Antibody Fv designs against a Fibrobacter S24-like peptidase

The starting design was an antibody Fv: VH: QVQLVESGGGVVRPGRSLRLSCAASGFDFDDYEMNWVRQAPGKGLEWVAYIKYDGSEILYRDSVKGRFTISRDDSKNTLYLQMNSLRTEDTAVYYCAREGDPNYKGIIILNWMDVWGLGTTVTVSS VL: DIVMTQSPLSLSVTPGEPASISCRSSQSVALSNGNSYLDWYLQKPGHSPQLLIYLASLRFSGVPDRFSGSGSGTEYTLKISRVEAEDVGVYYCMQNLEHPYTFGQGTKLEIK

Its target was a Peptidase S24-like protein from Fibrobacter, or possibly one domain of it: MQKKDDELILSEAIRLVGEGVEVIFPVNGRSMRPFIEGGRDSVLLVKPVDVKPMDIVLARVIGGNYVVHRVLSIEDGCATLMGDGNLQGREICECKQIYAKVTHVVHPNGYKRSLYTPFIQFVQKLWVKFLPLRRYLLKLYRVYIRIRNF

In silico complex, binder last:
């Protein structure tokens, strides 16, 4: 029941984005911590024009699952994707299976944080460059979230 | 090492109560959805209850609604199943099971159960 | 509720030979996006269940490539290309498209 509704909403969002409409879409997974907190945040989806490494995309990966993950590399018409909070595991999708680019994280109060301001881009690059340290930083992030939610 | 250990099973008469506990270790328990699944003697697997990582969504199979209560205490890394008004058909081994890696649950919710406990036996007989 | 029906319920296989287990659902567990919400579990003797296949065809981490899943709609198959002694146990399919999540009756695999 819930999965059927989620698929209908996702299909409509993809269609609208393909028509050039910007769509705010809720995310439930936590694979993009610390930049996107699933269950709390939404993402702003736009047409995936000129997708390049470091972009966050909505894509269908091999196996038919949909993810909102970061592009690490593009080779031979295929993109390698990573969830920022995923300590291991990568996904591969064909570039034609990239349906949207994420430009903003939308908080529950309506505030939109751009992922493309110079400071935020710098922080994202550091995160990707220092992947071995992220397990410890994610632990600190979880403590922060627990404290804030009390 | 990722581990789930159930306790609290026992032999009780119909109409009585038991509380099952599932102690989690080796992972960040408060990030994971959890399930209870049971297996009657000589029978197959039967899903019982579900609780979301933040406790905001709870689901039961119809045969246990109103009698069983699933809960979690994230400060103790423990999942609970309070079983009231027990019936003979509730006799089973009860497993707790962790849903898969929450970092992989992007847009489409996936409910595979990747880590299972050892099980605790509940016997309801007169 | 979606009823999951497995066949055969028992299977005896010579080591090194293939095995095939079928699972039929009372209504489709696939959606138009191409996802099939069907998992396969193995319960070895004296052990708790372990995940083998999710989304009908994807092998879980650490599962040997001799295991494969296929199917769509209401009919799904688990295949073992060369059965080994360690593959003994009861195999369950489960649908997780909608609650209540439901399992098949199980298929017991034995070595001849």
């Amino acid at each position: 029941m819930q999965k059927k509704d989620d698929e209908l909403i996702l299909s409509e969002a993809i269609r609208l984005v393909g028509e050039g409409v910007e769509v705010i879409f809720p995310v439930n997974g936590r694979s993009m911590r610390p930049f996107i907190e699933g269950g709390r945040d939404s993402v702003l989806l736009v047409k995936p024009v000129d997708v390049k490494p470091m972009d966050i995309v909505l894509a269908r990966v091999i196996g038919g699952n949909y993810v909102v993950h970061r592009v690490l590399s593009i080779e031979d018409g295929c993109a390698t994707l990573m969830g920022d909070g995923n300590l291991q595991g990568r996904e591969i999708c064909e570039c034609k299976q990239i349906y949207a680019k994420v430009t903003h994280v939308v908080h529950p109060n309506g505030y939109k944080r751009s992922l493309y301001t110079p400071f935020i881009q710098f922080v994202q690059k550091l995160w990707v460059k220092f992947l071995p340290l992220r397990r410890y930083l994610l632990k600190l992030y979880r403590v922060y979230i627990r404290i804030r939610n009390f | 090492q990722v581990q789930l250990v159930e306790s609290g099973g026992g032999v009780v008469r119909p109409g009585r109560s038991l509380r099952l506990s599932c102690a989690a270790s080796g992972f960040d328990f408060d990030d994971y959805e959890m399930n209870w699944v049971r297996q009657a003697p000589g029978k197959g697997l039967e899903w019982v209850a579900y609780i979301k990582y933040d406790g905001s969504e709870i689901l039961y199979r119809d045969s246990v609604k109103g009698r069983f209560t699933i809960s979690r205490d994230d400060s103790k890394n423990t999942l609970y199943l309070q079983m009231n008004s027990l019936r003979t058909e509730d006799t089973a081994v009860y497993y707790c099971a962790r849903e898969g890696d929450p970092n992989y649950k992007g847009i489409i919710i996936l409910n595979w159960m990747d880590v299972w406990g050892l099980g605790t036996t509940v016997t309801v007989s007169s | 509720d979606i009823v999951m029906t497995q066949s055969p319920l028992s299977l005896s296989v010579t080591p090194g030979e293939p095995a095939s287990i079928s699972c039929r659902s009372s209504q489709s567990v696939a959606l138009s996006n191409g996802n099939s919400y069907l998992d396969w579990y193995l319960q070895k003797p004296g052990h708790s269940p372990q995940l083998l296949i999710y989304l009908a065809s994807l092998r879980f981490s650490g599962v040997p490539d001799r295991f494969s899943g296929s199917g769509s709609g209401t009919e799904y198959t688990l295949k073992i290309s060369r059965v080994e002694a360690e593959d003994v146990g009861v195999y369950y399919c489960m649908q997780n498209l909608e609650h209540p999540y439901t399992f098949g009756q199980g298929t017991k695999l034995e070595i001849k």

All structures and binding effects here were predicted by computer, not measured. Numbering is sequential along each chain; binder residues are marked VH or VL, and unmarked residues are the target's.

Acidic side chains in CDR-H1 faced the target's arginines: VH Asp28 paired with Arg142, VH Asp30 with Arg146, VH Asp31 with Arg33 and Arg142, and VH Glu33 with Arg30. CDR-H3 set VH Ile107 against a hydrophobic patch of Leu10, Phe25, Tyr66, Val67 and Val68. CDR-L1 lay along the helix bearing Lys3 and Glu7. This design served as the first template, meaning the best design so far, to which edits were applied.

1. VH D31Q gave a poorer predicted binder. VH Asp31 had formed salt bridges with Arg33 and Arg142, which neutral glutamine cannot make. The design could not be placed reliably on the target, so the lost charge was an inferred cause.

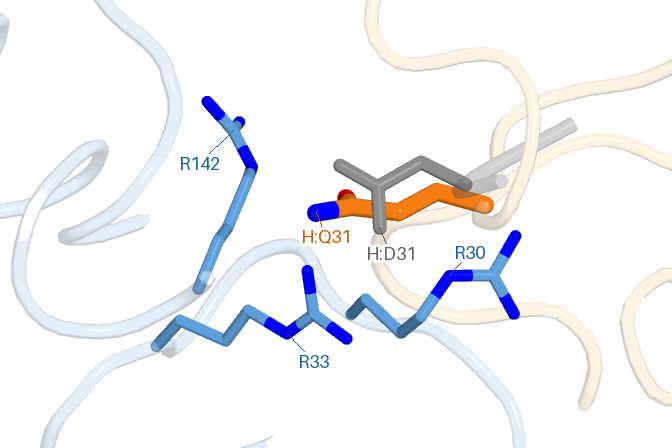
VH D31Q overlaid on the template's pose, with the old side chain gray, the new one orange, and target Arg30, Arg33 and Arg142 blue. Only one of the repeated predictions is pictured each time, with dashes for its possible hydrogen bonds; the discussion ignores those that don't recur across predictions.

2. VH D30Y with VH N103D was expected to reduce affinity. The former removed the charge paired with Arg146; the latter replaced an amide hydrogen-bonded to the Gly85 backbone with a carboxylate, which cannot donate such bonds. The modelled geometry was uncertain, and either edit could have been responsible.

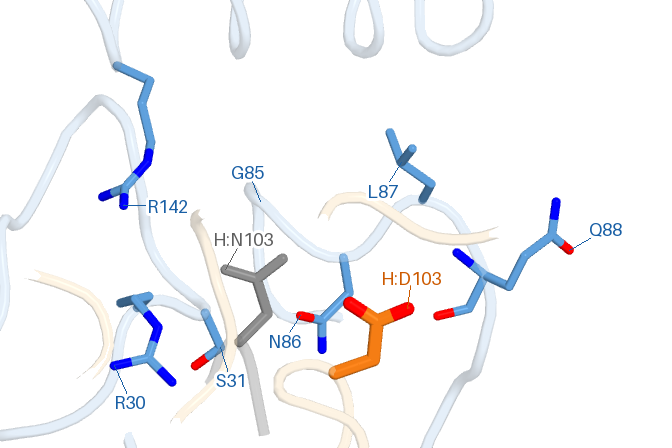
VH N103D with target Arg30, Ser31, Gly85 and Asn86.

3. For VH P102Y with VL E98Y, the predicted effect was negative. VH Pro102 had only grazed Arg30 and Ser31, and VL Glu98 had scarcely reached Met1. Those marginal contacts did not explain the result, and no dependable structure emerged.

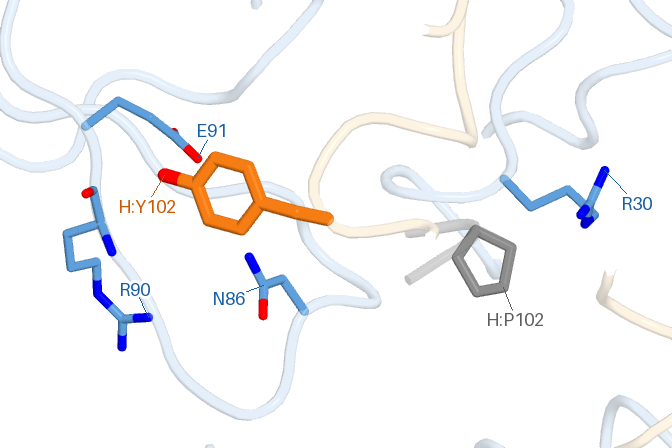
VH P102Y overlaid on the template's pose, with target Arg30, Asn86, Arg90 and Glu91.

4. The design with VH G106A and VH I107L was predicted to bind more weakly. VH Gly106 had shared a backbone hydrogen bond with Gly29, while VH Ile107 occupied the hydrophobic patch. An added methyl or shifted branch might have disturbed that fit, though the new arrangement remained unresolved.

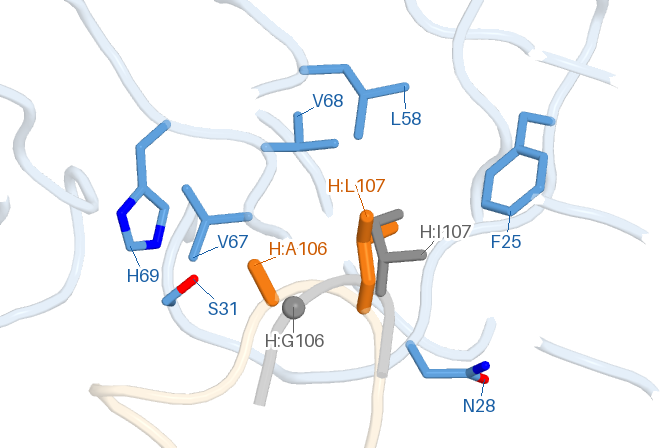
VH I107L and VH G106A with target Phe25, Asn28, Val67 and Val68.

5. VH N111F had a negative predicted effect. VH Asn111 had hydrogen-bonded to Lys3, and phenylalanine offered a bulky ring with no acceptor. That loss was a plausible cause, without a trustworthy model to confirm it.

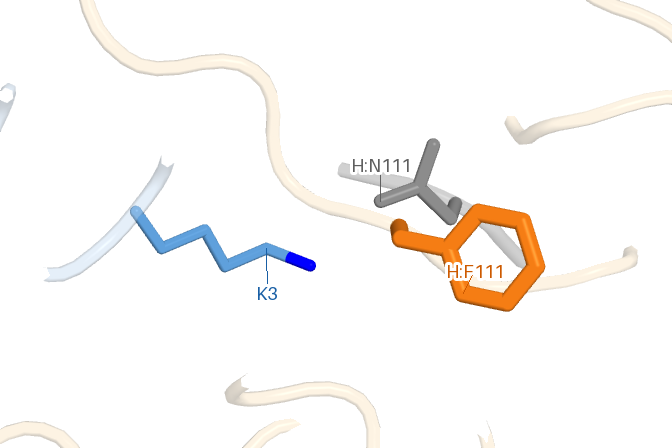
VH N111F with target Lys3.

6. Combining VH I107F, VL N33P and VL N35V produced a poorer predicted binder. Phenylalanine may have crowded the hydrophobic patch, while the VL edits removed amides near Glu7 and Arg60. The binding mode was unclear, and the effects could not be separated.

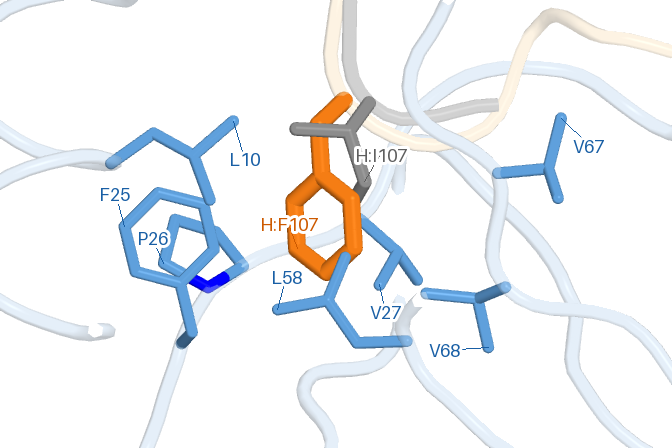
VH I107F with target Leu10, Phe25, Leu58, Val67 and Val68.

7. VL L58N was expected to enhance affinity greatly. In CDR-L2, VL Leu58 had rested against Gly63, whereas the asparagine only brushed it. Elsewhere, VH Asp31 gained a salt bridge with Arg30, VH Ile108 met Leu10 and VH Leu110 met Asn65, although VH Asp30 lost Arg146. A polar side chain may have suited the loop backbone at Gly63 better and let the Fv settle differently. This design became the template.

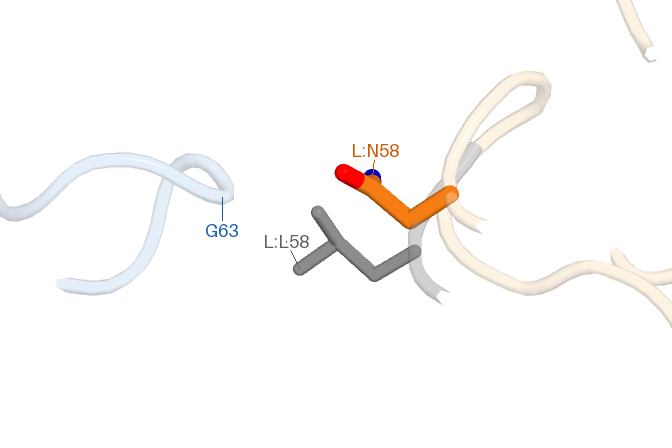
VL L58N with target Gly63.

8. With VH N103S, the Fv was predicted to bind more weakly. VH Asn103 had packed against Asn86, but the shorter serine hardly reached it or Ser31. That loss apparently outweighed the returning salt bridge between VH Asp30 and Arg146.

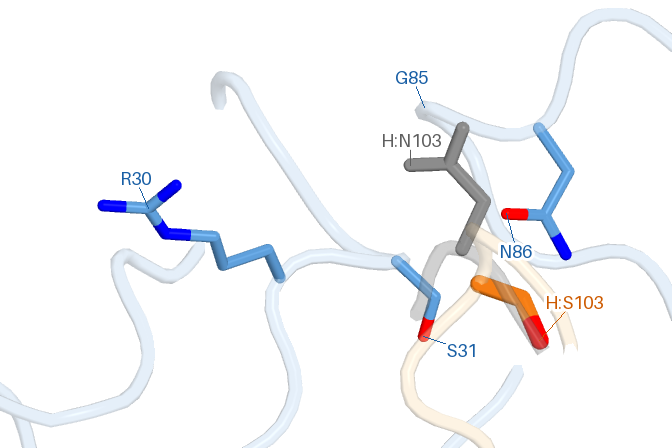
VH N103S with target Arg30, Ser31, Gly85 and Asn86.

9. VL Y37D made a far poorer predicted binder. VL Tyr37 had lain against Lys3, and the edited Fv found no convincing placement. Although aspartate complements lysine's charge, it probably could not replace the ring's broad packing surface.

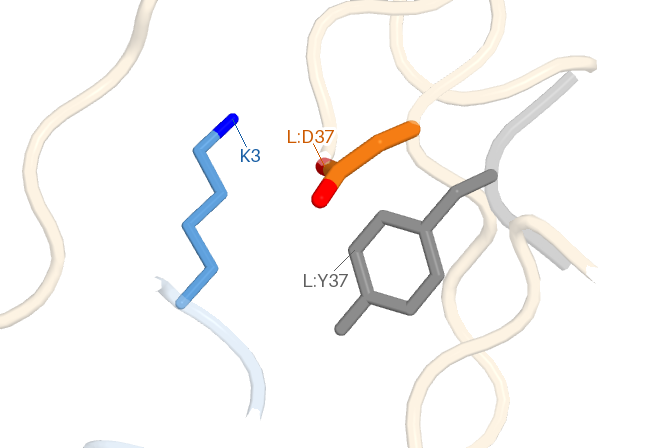
VL Y37D with target Lys3.

10. The predicted effect of VH Y53F, VH G106D and VH I109Q together was positive. VH Phe53 stayed against Arg30 but gave up the tyrosine's hydrogen bond to the Gly38 backbone. Where glycine had made little contact, VH Asp106 hydrogen-bonded to Ser31, His69 and the backbones of Asn28 and Gly29. VH Gln109 added a backbone hydrogen bond to Lys3, which the isoleucine had only skimmed. VH Asp30 regained Arg146, while VH Asp31 lost its Arg30 salt bridge. The added polar contacts may have helped, but no edit was isolated. All three entered the template.

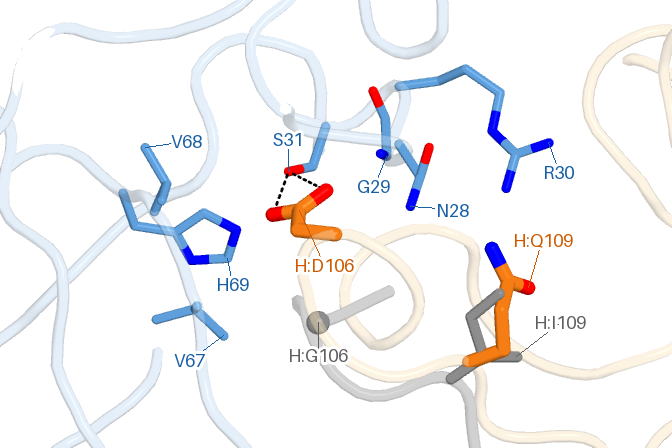
VH G106D and VH I109Q with target Asn28, Gly29, Ser31 and His69.

11. VH N103I, VH D106I and VL Y37W were expected to reduce affinity sharply. VH Ile103 kept Asn86 but lost Ser31. VH Ile106 exchanged hydrogen bonds to Gly29, Ser31 and His69 for packing that included Val27, Met32 and Val68. VL Trp37 retained Lys3 and added a hydrogen bond to Glu7. Placing hydrocarbon beside the polar groups around Ser31 was a possible cost, though the tryptophan could not be ruled out.

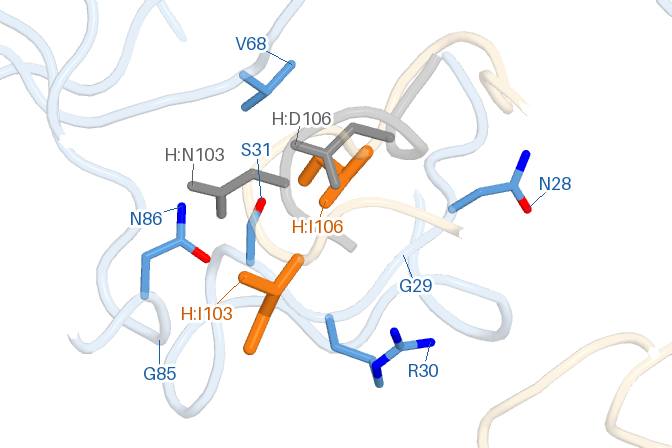
VH D106I and VH N103I with target Asn28, Gly29, Ser31, Val68 and Asn86.

12. VH K105G with VH D106G yielded a better predicted binder. VH Lys105 had been in faint contact with Asn28, Gly29 and Arg30. Both glycines touched the target only lightly, and the aspartate's hydrogen bonds disappeared, so contacts did not account for the gain. Greater loop freedom, or removing a positive charge near Arg30, might have contributed. Both edits were carried into the template.

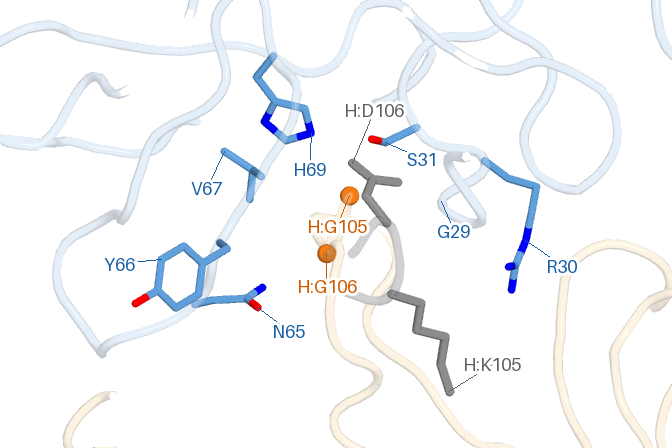
VH D106G and VH K105G with target Gly29, Arg30, Tyr66, Val67 and His69.

13. VL L55V left predicted affinity essentially unchanged. VL Leu55 had sat at the fringe of Gly63 and Asn65, and valine made no consistent contact. VH Phe53 gained Gly39 and VH Ile108 gained Asp6, while VH Glu33 lost Arg30 and VH Ile107 lost Leu58 and Val68. These shifts may have cancelled, and the template was kept.

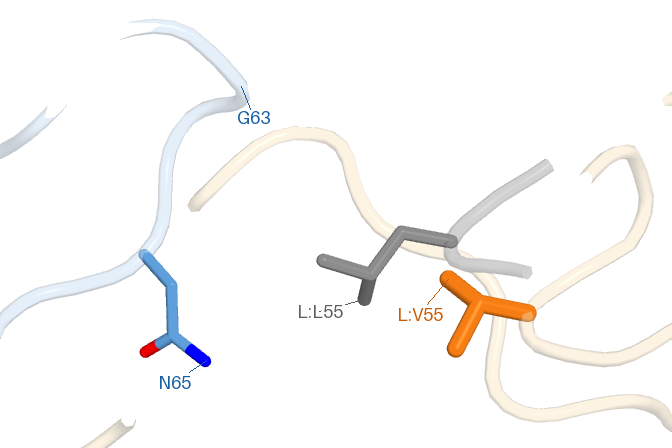
VL L55V with target Gly63 and Asn65.

14. The design carrying VH I108S and VL H99F was predicted to bind much more weakly. VH Ile108 had packed along the helix at Lys3, Glu7 and Leu10, and VL His99 against Met1. Neither replacement held a contact, and CDR-L1 lost some packing with Glu7 and Gly64. Serine was probably too small to cover the helix, though either edit could have mattered.

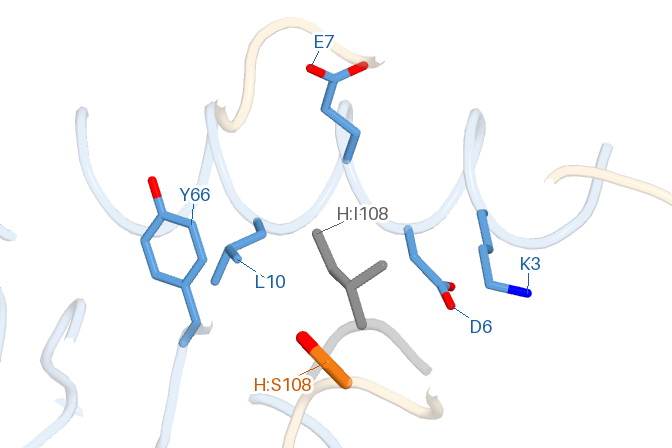
VH I108S with target Lys3, Asp6, Glu7, Leu10 and Tyr66.

15. For VH F53Y, VL N33P and VL N35V, the predicted effect was strongly negative. VH Tyr53 kept Arg30 and added a hydrogen bond to Glu37. VL Pro33, lacking a backbone NH, lost the asparagine's backbone bond to Glu7, and VL Val35 traded hydrogen bonds with Arg60 and Gly64 for contact with Tyr66. Glu7 switched partners from VL Ser32 to VL Tyr37, and VH Ile107 lost its packing against Tyr66. Disruption of the polar CDR-L1 network seemed likely and agreed with design 6, though the VL pair was never tested alone.

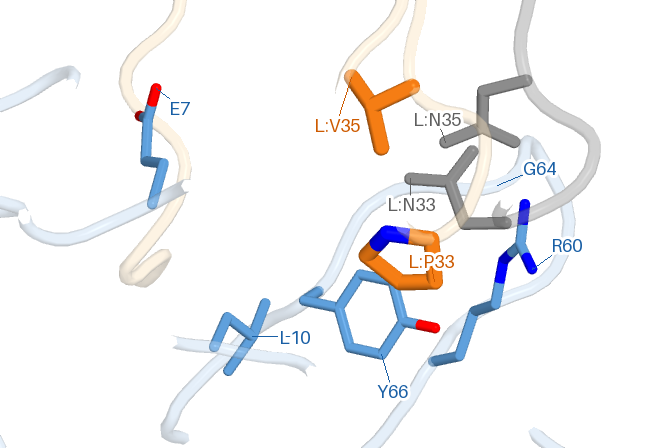
VL N33P and VL N35V with target Glu7, Arg60, Gly64 and Tyr66.

The best overall was design 12: VH: QVQLVESGGGVVRPGRSLRLSCAASGFDFDDYEMNWVRQAPGKGLEWVAYIKFDGSEILYRDSVKGRFTISRDDSKNTLYLQMNSLRTEDTAVYYCAREGDPNYGGIIQLNWMDVWGLGTTVTVSS VL: DIVMTQSPLSLSVTPGEPASISCRSSQSVALSNGNSYLDWYLQKPGHSPQLLIYLASNRFSGVPDRFSGSGSGTEYTLKISRVEAEDVGVYYCMQNLEHPYTFGQGTKLEIK

It differed from the start by VH Y53F, VH K105G, VH I109Q and VL L58N, with VH Gly106 restored. It was a far better predicted binder than the starting design, and its interface was modelled with moderate confidence.

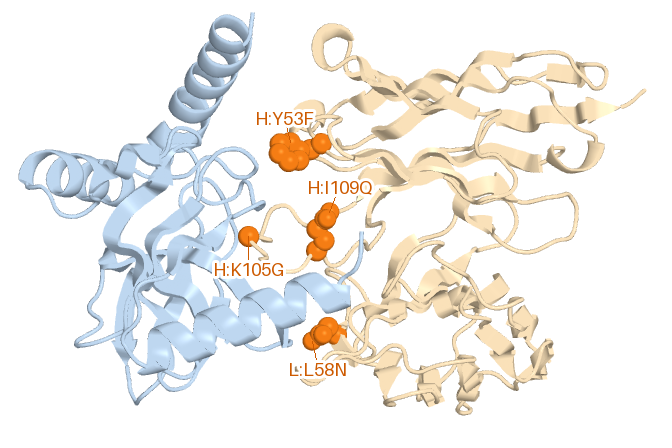
The final complex, with the target pale blue, the binder pale orange and side chains that differ from the start as orange spheres.

Against this target, the predictions favored acidic VH Asp28, Asp30, Asp31 and Glu33 facing the arginines, with aromatic VH Phe53 against Arg30. They favored branched hydrophobic side chains at VH Ile107 and VH Ile108, covering the hydrophobic patch and adjoining helix, preceded by flexible glycines. Lys3 was best served by the ring of VL Tyr37 and the amide of VH Asn111. Amides also suited VH Asn103 beside Asn86, VL Asn33 and VL Asn35 around Glu7, Arg60 and Gly64, and especially VL Asn58, which hydrogen-bonded to the Gly63 backbone in the final model. The predictions argued against neutralizing CDR-H1, shrinking side chains that supplied packing, or replacing interface amides with nonpolar residues, with the firmest evidence coming from edits tested singly.